Designing a minibinder against a DUF4402 protein

A site built from strands and loops poses a double chemical problem: a binder must satisfy polar backbone groups while also suiting a mixture of greasy and charged side chains. Here the target is a DUF4402 domain-containing protein from Erythrobacteraceae, and the binder has 80 residues. Nothing was measured: all structures and effects on binding are model predictions.

Target: MPIKPLHWCGITLALASLSAPAVAAPGDTTQESGVASATVADPITIQRVSDLRFGRFASPGTASTITVNVDGSFSAAGDVASSTNMAQPASGRGPAQFTVEQAGNRGGTVFIPGNITITSGANSMLINSITARLVVISGFGRNRVYRLDLGGTLRVNANQAPGSYLGDFDVTVIYN

Starting binder: MKKYKLYKEYKDYGILYALIEIYKDEDGKYNIDLEQNTSGPNPPLLAGLIFPKDIFDSPEEALEYVKEQFPDAEIKEIEN

Predicted complex (target, then binder):
Amino acid sequence: MPIKPLHWCGITLALASLSAPAVAAPGDTTQESGVASATVADPITIQRVSDLRFGRFASPGTASTITVNVDGSFSAAGDVASSTNMAQPASGRGPAQFTVEQAGNRGGTVFIPGNITITSGANSMLINSITARLVVISGFGRNRVYRLDLGGTLRVNANQAPGSYLGDFDVTVIYN
Amino acid sequence: MKKYKLYKEYKDYGILYALIEIYKDEDGKYNIDLEQNTSGPNPPLLAGLIFPKDIFDSPEEALEYVKEQFPDAEIKEIEN
């Protein structure tokens, strides 16, 4: 195609070309020589405020759990419970928090993961039993801001290797 | 202002509880404050968490909107 085409053009296409796997909108087409596209995105309407944090603890002799609740409290079960009182990083333990901005008079839906994996090198732990709280924190009328809190249960393996464990997860907002 | 509590169990993946307040704002319109909490086993949540549209002409319209967003949920008015 694409862009070599006008002189081949006398010719055909494969248009192709359009060269691109992406077009500006579904069903859009471009005429000749190339494809111009632009995407104008809404401003980011969800921002991360804090990570989901399980704090510091010693490797347990048996499989254990730490649960962080959306209200900021936590609990632990199994051998790990004897070490949750050790010195904590400044950020401590707590739910993940996000702000979600409502645009105009639109409702929407927030989708969260069912589980999260955190890793340190080749070692990993699972976070499951995810809990969530969505609540308005500011605004009237058309410009509300919501807070999303996420908690969950970290499953700590017996003899979990020491290290700093991290993992990413996605939160998706779909407006109606 | 009217307050409601909402309960919905999603088969195989979780429970939703919500506290719902319907109130009149400074412009004479009605708004919903919705606080949702979910918990459940592991697999992913299918229904997601909703945030409502924010302007209604009557408290009845606002409540009907809530019922549409949470079909088959138990909704009960909370007494003061």

Each variant is built from, and compared with, the best design so far. Substitutions are always in the binder, and target residues are marked as such.

Problem. Compare the variant carrying E to L at position 35 and P to I at position 43 with the starting binder. Which is predicted to bind more tightly?

Solution. Neither; they look equivalent. In strand 3, L35 gives up the salt bridge to target R133 but still rests against target R133 and V135. Loop residue I43 gains a backbone hydrogen bond to target G114, which may compensate. The starting binder stays.

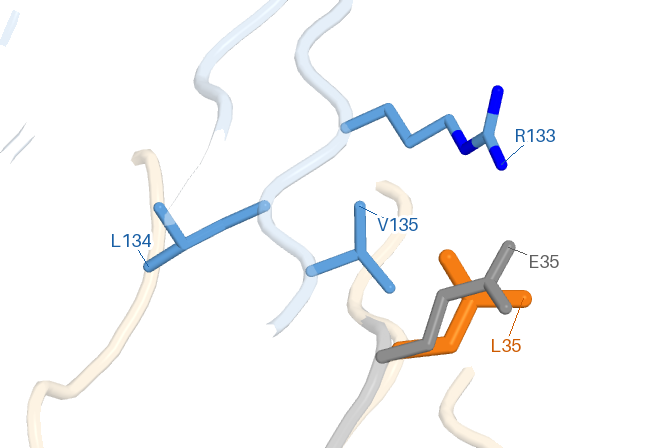
E to L at position 35 near target R133, L134 and V135, with the old side chain gray, the new one orange and target residues blue. These views use one predicted model apiece and draw its polar contacts as dashes; only those that persist from model to model count as bonds in the text.

Problem. What would you expect from L to W at position 34 with L to I at position 49?

Solution. Expect roughly unchanged binding. Position 34 only grazes the target with either side chain. In strand 4, I49 loses its backbone bond to target V110, but A47 takes it over, apparently an even exchange.

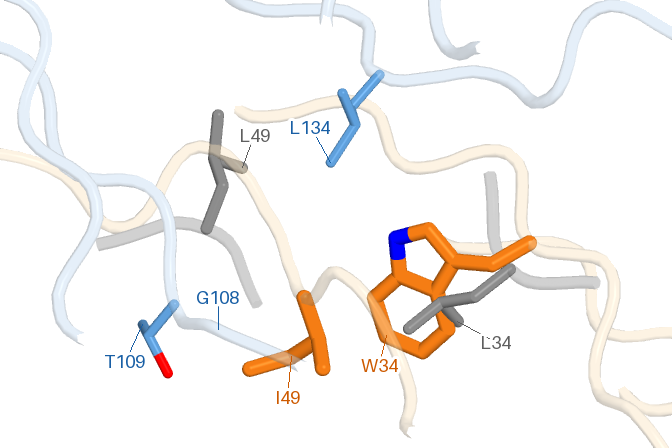
L to I at position 49 and L to W at position 34, with target G108, T109 and L134.

Problem. What's the likely effect of E to K at position 35 with N to Q at position 42?

Solution. Likely a loss in binding, with no reliable placement of the binder. K35 would put positive charge beside target R133, while the longer Q42 might disturb a loop hydrogen bond to target N115.

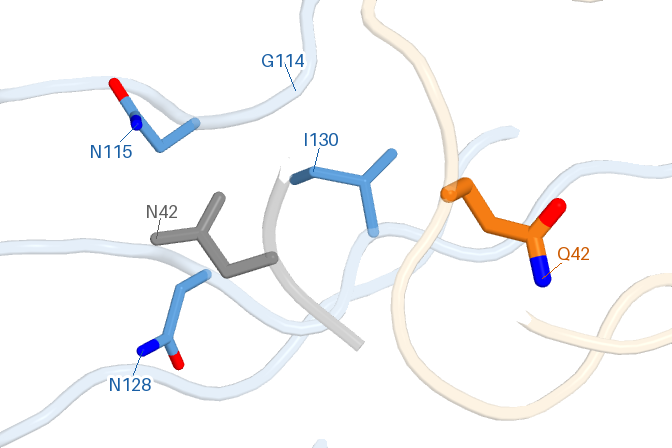
N to Q at position 42 on the earlier pose, with target G114, N115, N128 and I130.

Problem. Does N to D at position 42 with F to K at position 51 give tighter predicted binding than the best design so far?

Solution. No, far weaker, and the docking is uncertain. Loop residue F51 had filled a largely hydrophobic pocket including target V100, V110, Y146 and V173. Burying a charge there is probably costly, though D42 may contribute.

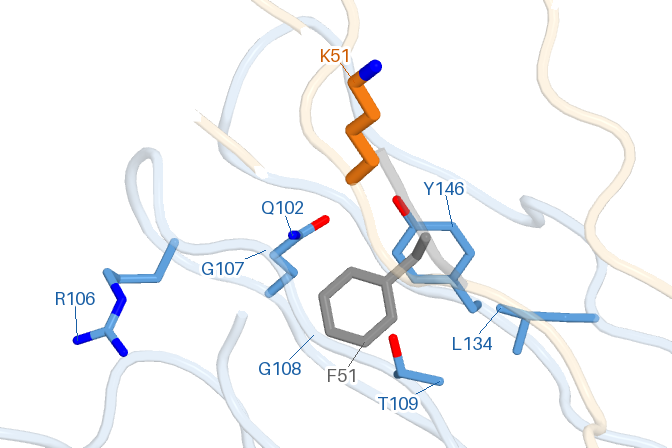
F to K at position 51, with target Q102, G108, L134 and Y146.

Problem. What would you expect from T to G at position 38 with F to D at position 51?

Solution. Expect much weaker binding, with no dependable pose. D51 also offers the pocket a charge in place of a ring. G38 removes a side-chain hydrogen bond to the backbone of target A132 and may loosen strand 3.

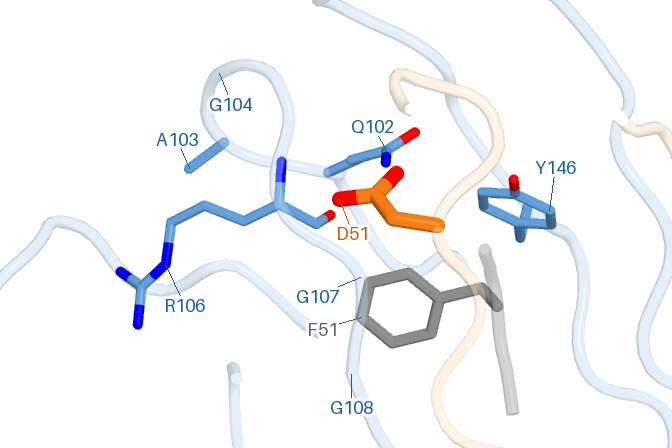
F to D at position 51 on the earlier pose, with target Q102, G107, G108 and Y146.

Problem. What's the likely effect of Q to N at position 36 with A to D at position 47?

Solution. Likely a large loss, and the complex cannot be placed confidently. Q36 had paired backbones with target L134, and A47 had brushed target T109 and F111. Asparagine and aspartate both tend to make poor strands, which could undermine pairing.

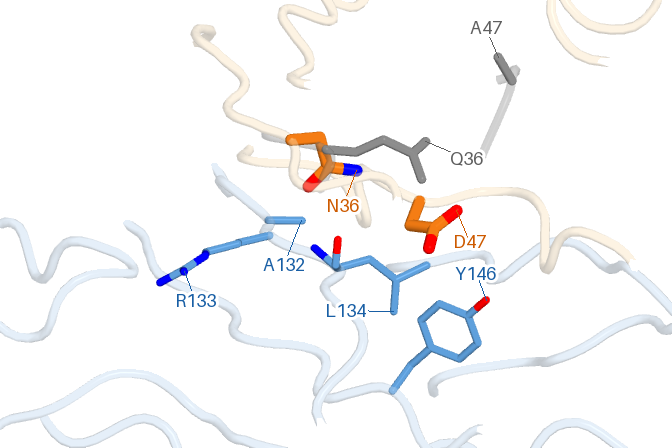
A to D at position 47 and Q to N at position 36 on the earlier pose, with target A132, R133, L134 and Y146.

Problem. Compare E to D at position 35 plus F to A at position 51 with the best design so far. Which should bind more tightly?

Solution. The best design so far, by a wide predicted margin; the variant finds no convincing pose. Alanine is uncharged but probably too small to fill the pocket, and the shorter D35 may reach target R133 and V135 poorly.

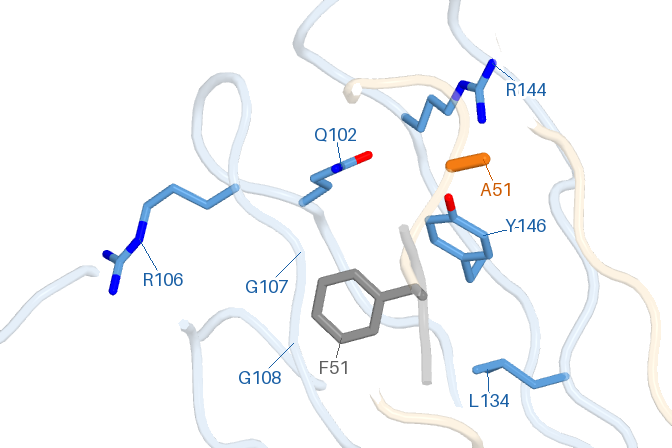
F to A at position 51 on the earlier pose, with target Q102, G108, L134 and Y146.

Problem. What would you expect from L to P at position 49 with D to E at position 54?

Solution. Expect weaker binding. Proline has no backbone NH to donate, and the bond to target V110 passes to G48. Loop residue E54 gains a salt bridge to target R142, but Y23 and D33 lose their bonds to target R144, plausibly a poor trade.

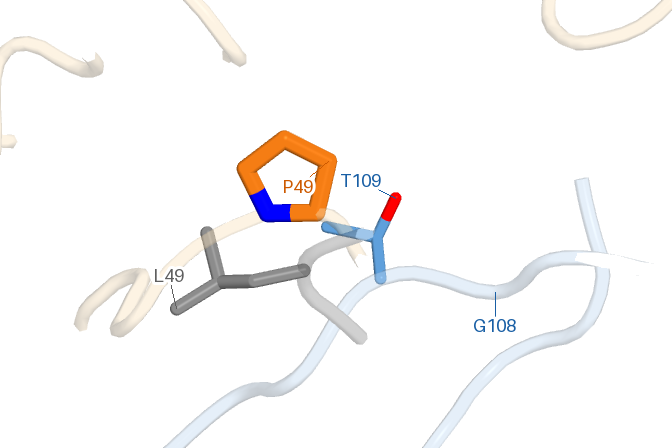
L to P at position 49, with target G108 and T109.

Problem. What's the likely effect of L to I at position 34 with G to V at position 48?

Solution. Likely a gain, and both substitutions are carried forward. I34 remains peripheral. Where glycine made little contact, V48 pairs with target V110 and nestles against target V110 and L134, probably helped by valine's preference for strands. Strand 4 slips by one residue, so I50 replaces F51 in the pocket.

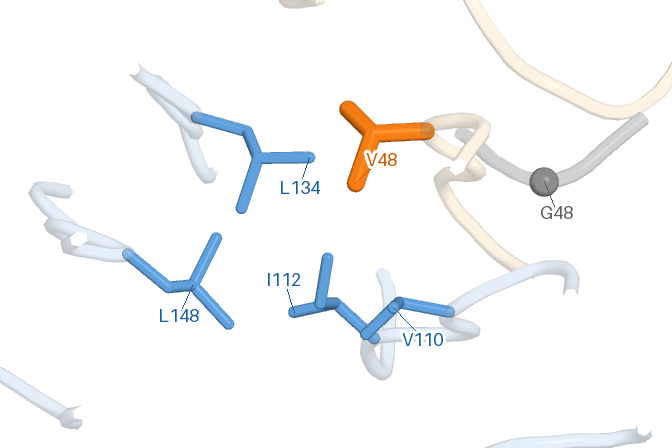
G to V at position 48, with target V110, I112, L134 and L148.

Problem. Does L to W at position 46 with I to S at position 50 bind more tightly in the model than this new best design?

Solution. No, it is predicted to be weaker. W46 meets target F111 but loses leucine's backbone bond to target I112 and contact with target I130. Small, polar S50 leaves the pocket, and F51 returns toward target V100, apparently undoing the slip.

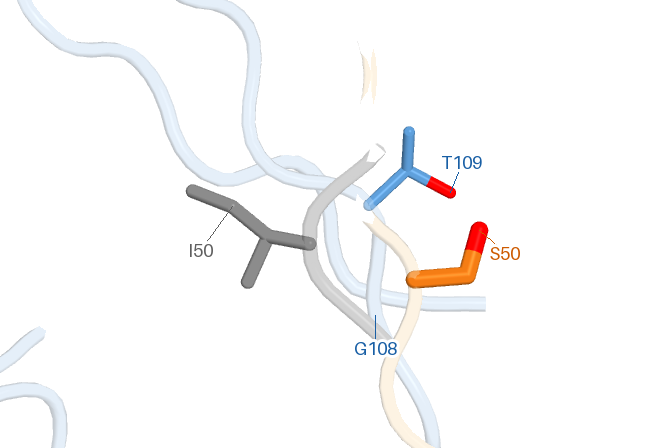
I to S at position 50, with target G108 and T109.

Problem. What would you expect from E to D at position 35 with I to L at position 50?

Solution. Expect much weaker binding. L50 still occupies the pocket, but D35 loses target R133 and V135, and strand 3 unpairs from target L134 and A132. That pattern points toward position 35, without isolating it.

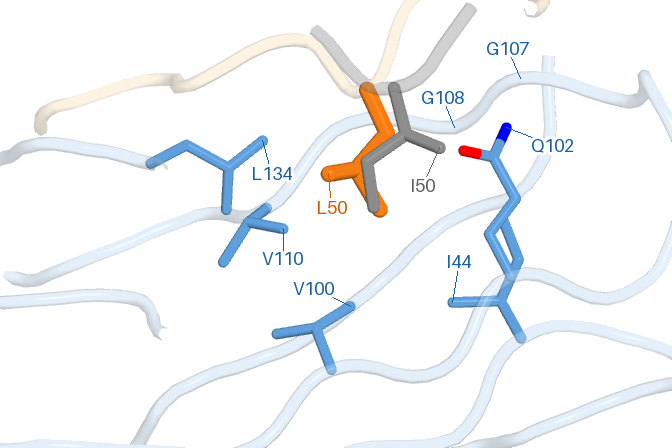
I to L at position 50, with target I44, V100, V110 and L134.

Problem. What's the likely effect of E to F at position 35 with S to Y at position 39?

Solution. Likely a large loss. Neither aromatic ring holds a lasting contact, whereas E35 had met target R133 and V135, and S39 target T131. Strand 3 unpairs again, perhaps because the rings are too bulky.

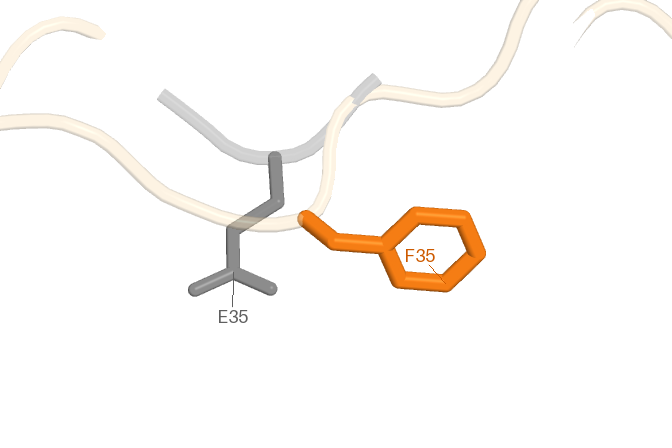
E to F at position 35, with no target residue close enough to draw.

Problem. Compare N to H at position 37 plus P to S at position 44 with the best design so far. Which is predicted to bind more tightly?

Solution. The variant, so both substitutions are kept. H37 still lies against target R133, and S44 retains the backbone bond to target G114. Replacing proline might ease strand 4, but the contacts do not explain the gain.

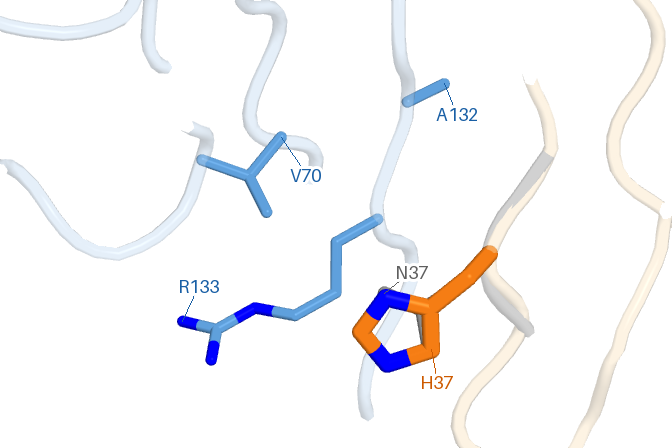
N to H at position 37, with target V70, A132 and R133.

Problem. What would you expect from H to F at position 37 with T to S at position 38?

Solution. Expect weaker binding. F37 still touches target R133. S38 keeps its backbone bond to target A132 but no longer fits snugly against it, so threonine's methyl group may matter.

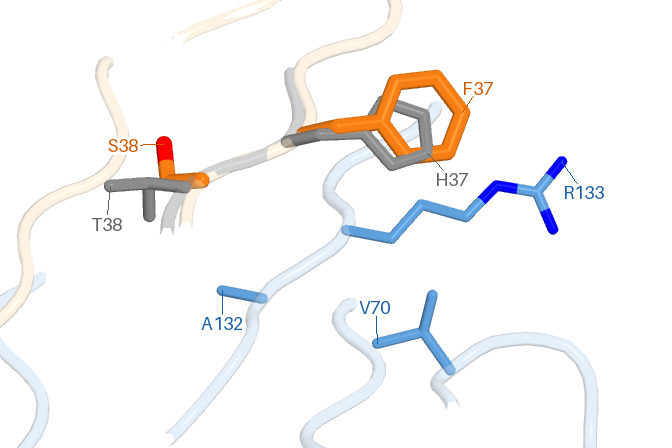
T to S at position 38 and H to F at position 37, with target V70, A132 and R133.

Problem. What's the likely effect of I to P at position 34 with G to M at position 40?

Solution. Likely no real change, so neither is kept. P34 drifts from the target, and E35 loses target R133 and V135. New contacts with target F111, from loop residue M40 and from Y10, may offset this.

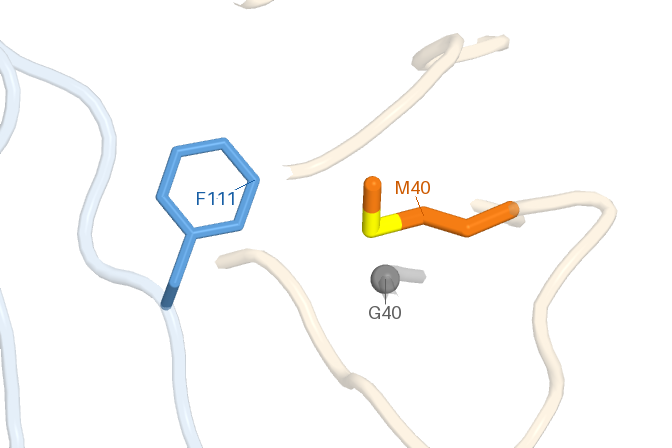
G to M at position 40, with target F111.

Problem. Does Y to F at position 23 with L to M at position 46 give tighter predicted binding than the best design so far?

Solution. No, far weaker. In strand 2, F23 lacks the hydroxyl that bonded to target R144. M46 touches target I112 but loses the backbone bond to it. Strand 3 also slides two residues along its partner, possibly into a poorer alignment.

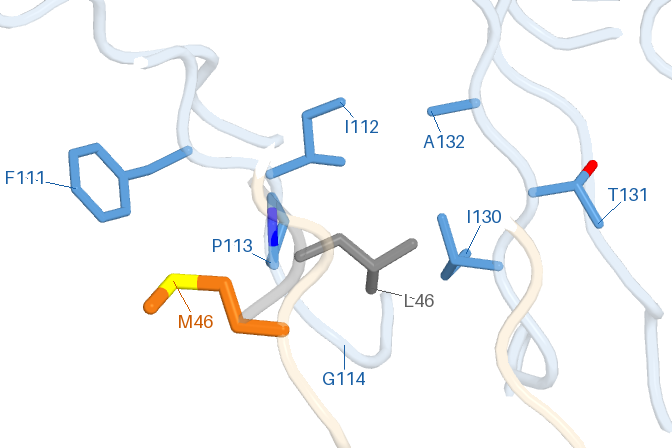
L to M at position 46, with target F111, I112 and I130.

Problem. What would you expect from D to N at position 33 with F to E at position 51?

Solution. Expect stronger binding, probably, and both are carried forward. N33 gives up contact with target V136 and a salt bridge to target R144. F51 had already left the pocket, and E51 only skims target G107 and N176, which probably explains why charge is now tolerated. Strand 4 slips again, pairing L45 with target I112 and seating L49 in the pocket.

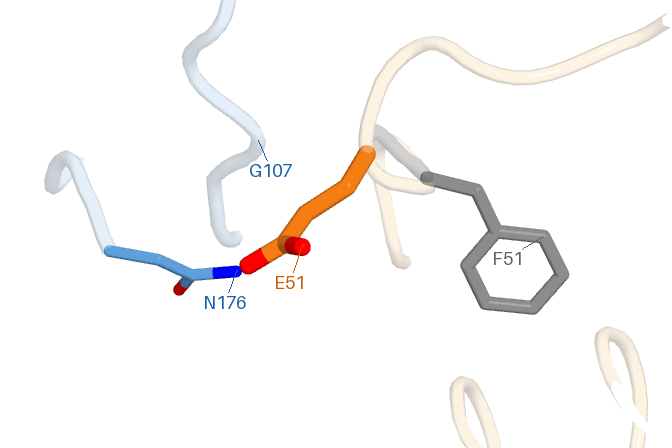
F to E at position 51, with target G107 and N176.

Problem. What's the likely effect of I to V at position 34 with Q to H at position 36?

Solution. Likely a large loss, with no trustworthy pose. Position 34 makes little contact and has accepted varied side chains. Q36 both pairs with and leans against target L134, making H36 the likelier, though unproven, cause.

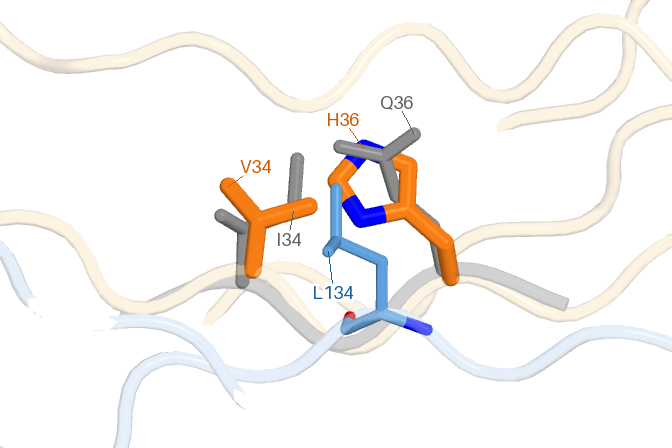
Q to H at position 36 and I to V at position 34 on the earlier pose, with target L134.

The best design overall carries N33, I34, H37, S44, V48 and E51. It is predicted to bind far better than the starting binder, with a confidently modelled interface.

Final binder: MKKYKLYKEYKDYGILYALIEIYKDEDGKYNINIEQHTSGPNPSLLAVLIEPKDIFDSPEEALEYVKEQFPDAEIKEIEN

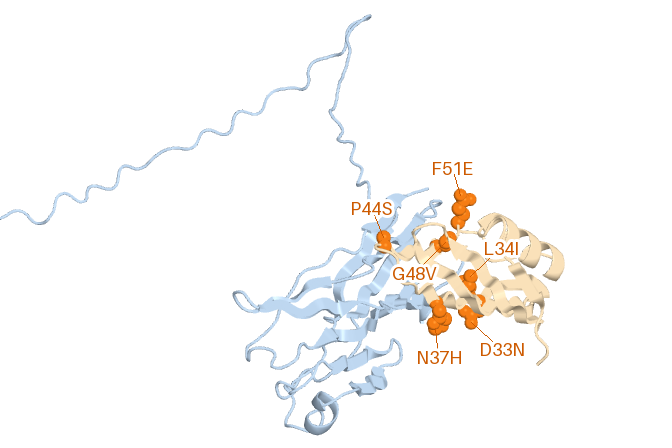
The final complex, with the target pale blue, the binder pale orange and side chains that differ from the start as orange spheres.

The predictions favor backbone pairing along two target strands. Binder Q36 and T38 pair with target L134 and A132, while binder P43, L45, A47 and L49 bond to target G114, I112, V110 and G108. They also favor a sizeable hydrophobic side chain in the pocket around target V100, V110 and Y146, supplied finally by binder L49. Binder Y13 and L46 cover target F111.

On strand 3, the favored side chains are glutamate or leucine at 35, glutamine at 36, histidine at 37 and threonine at 38; valine suits position 48 in strand 4. Variants fare worse in the model with aspartate, lysine or phenylalanine at 35, or with a small or charged residue replacing the pocket's occupant. Because substitutions came in pairs, these preferences are inferences, and because strand 4 can slide, they depend on which residue currently faces the pocket.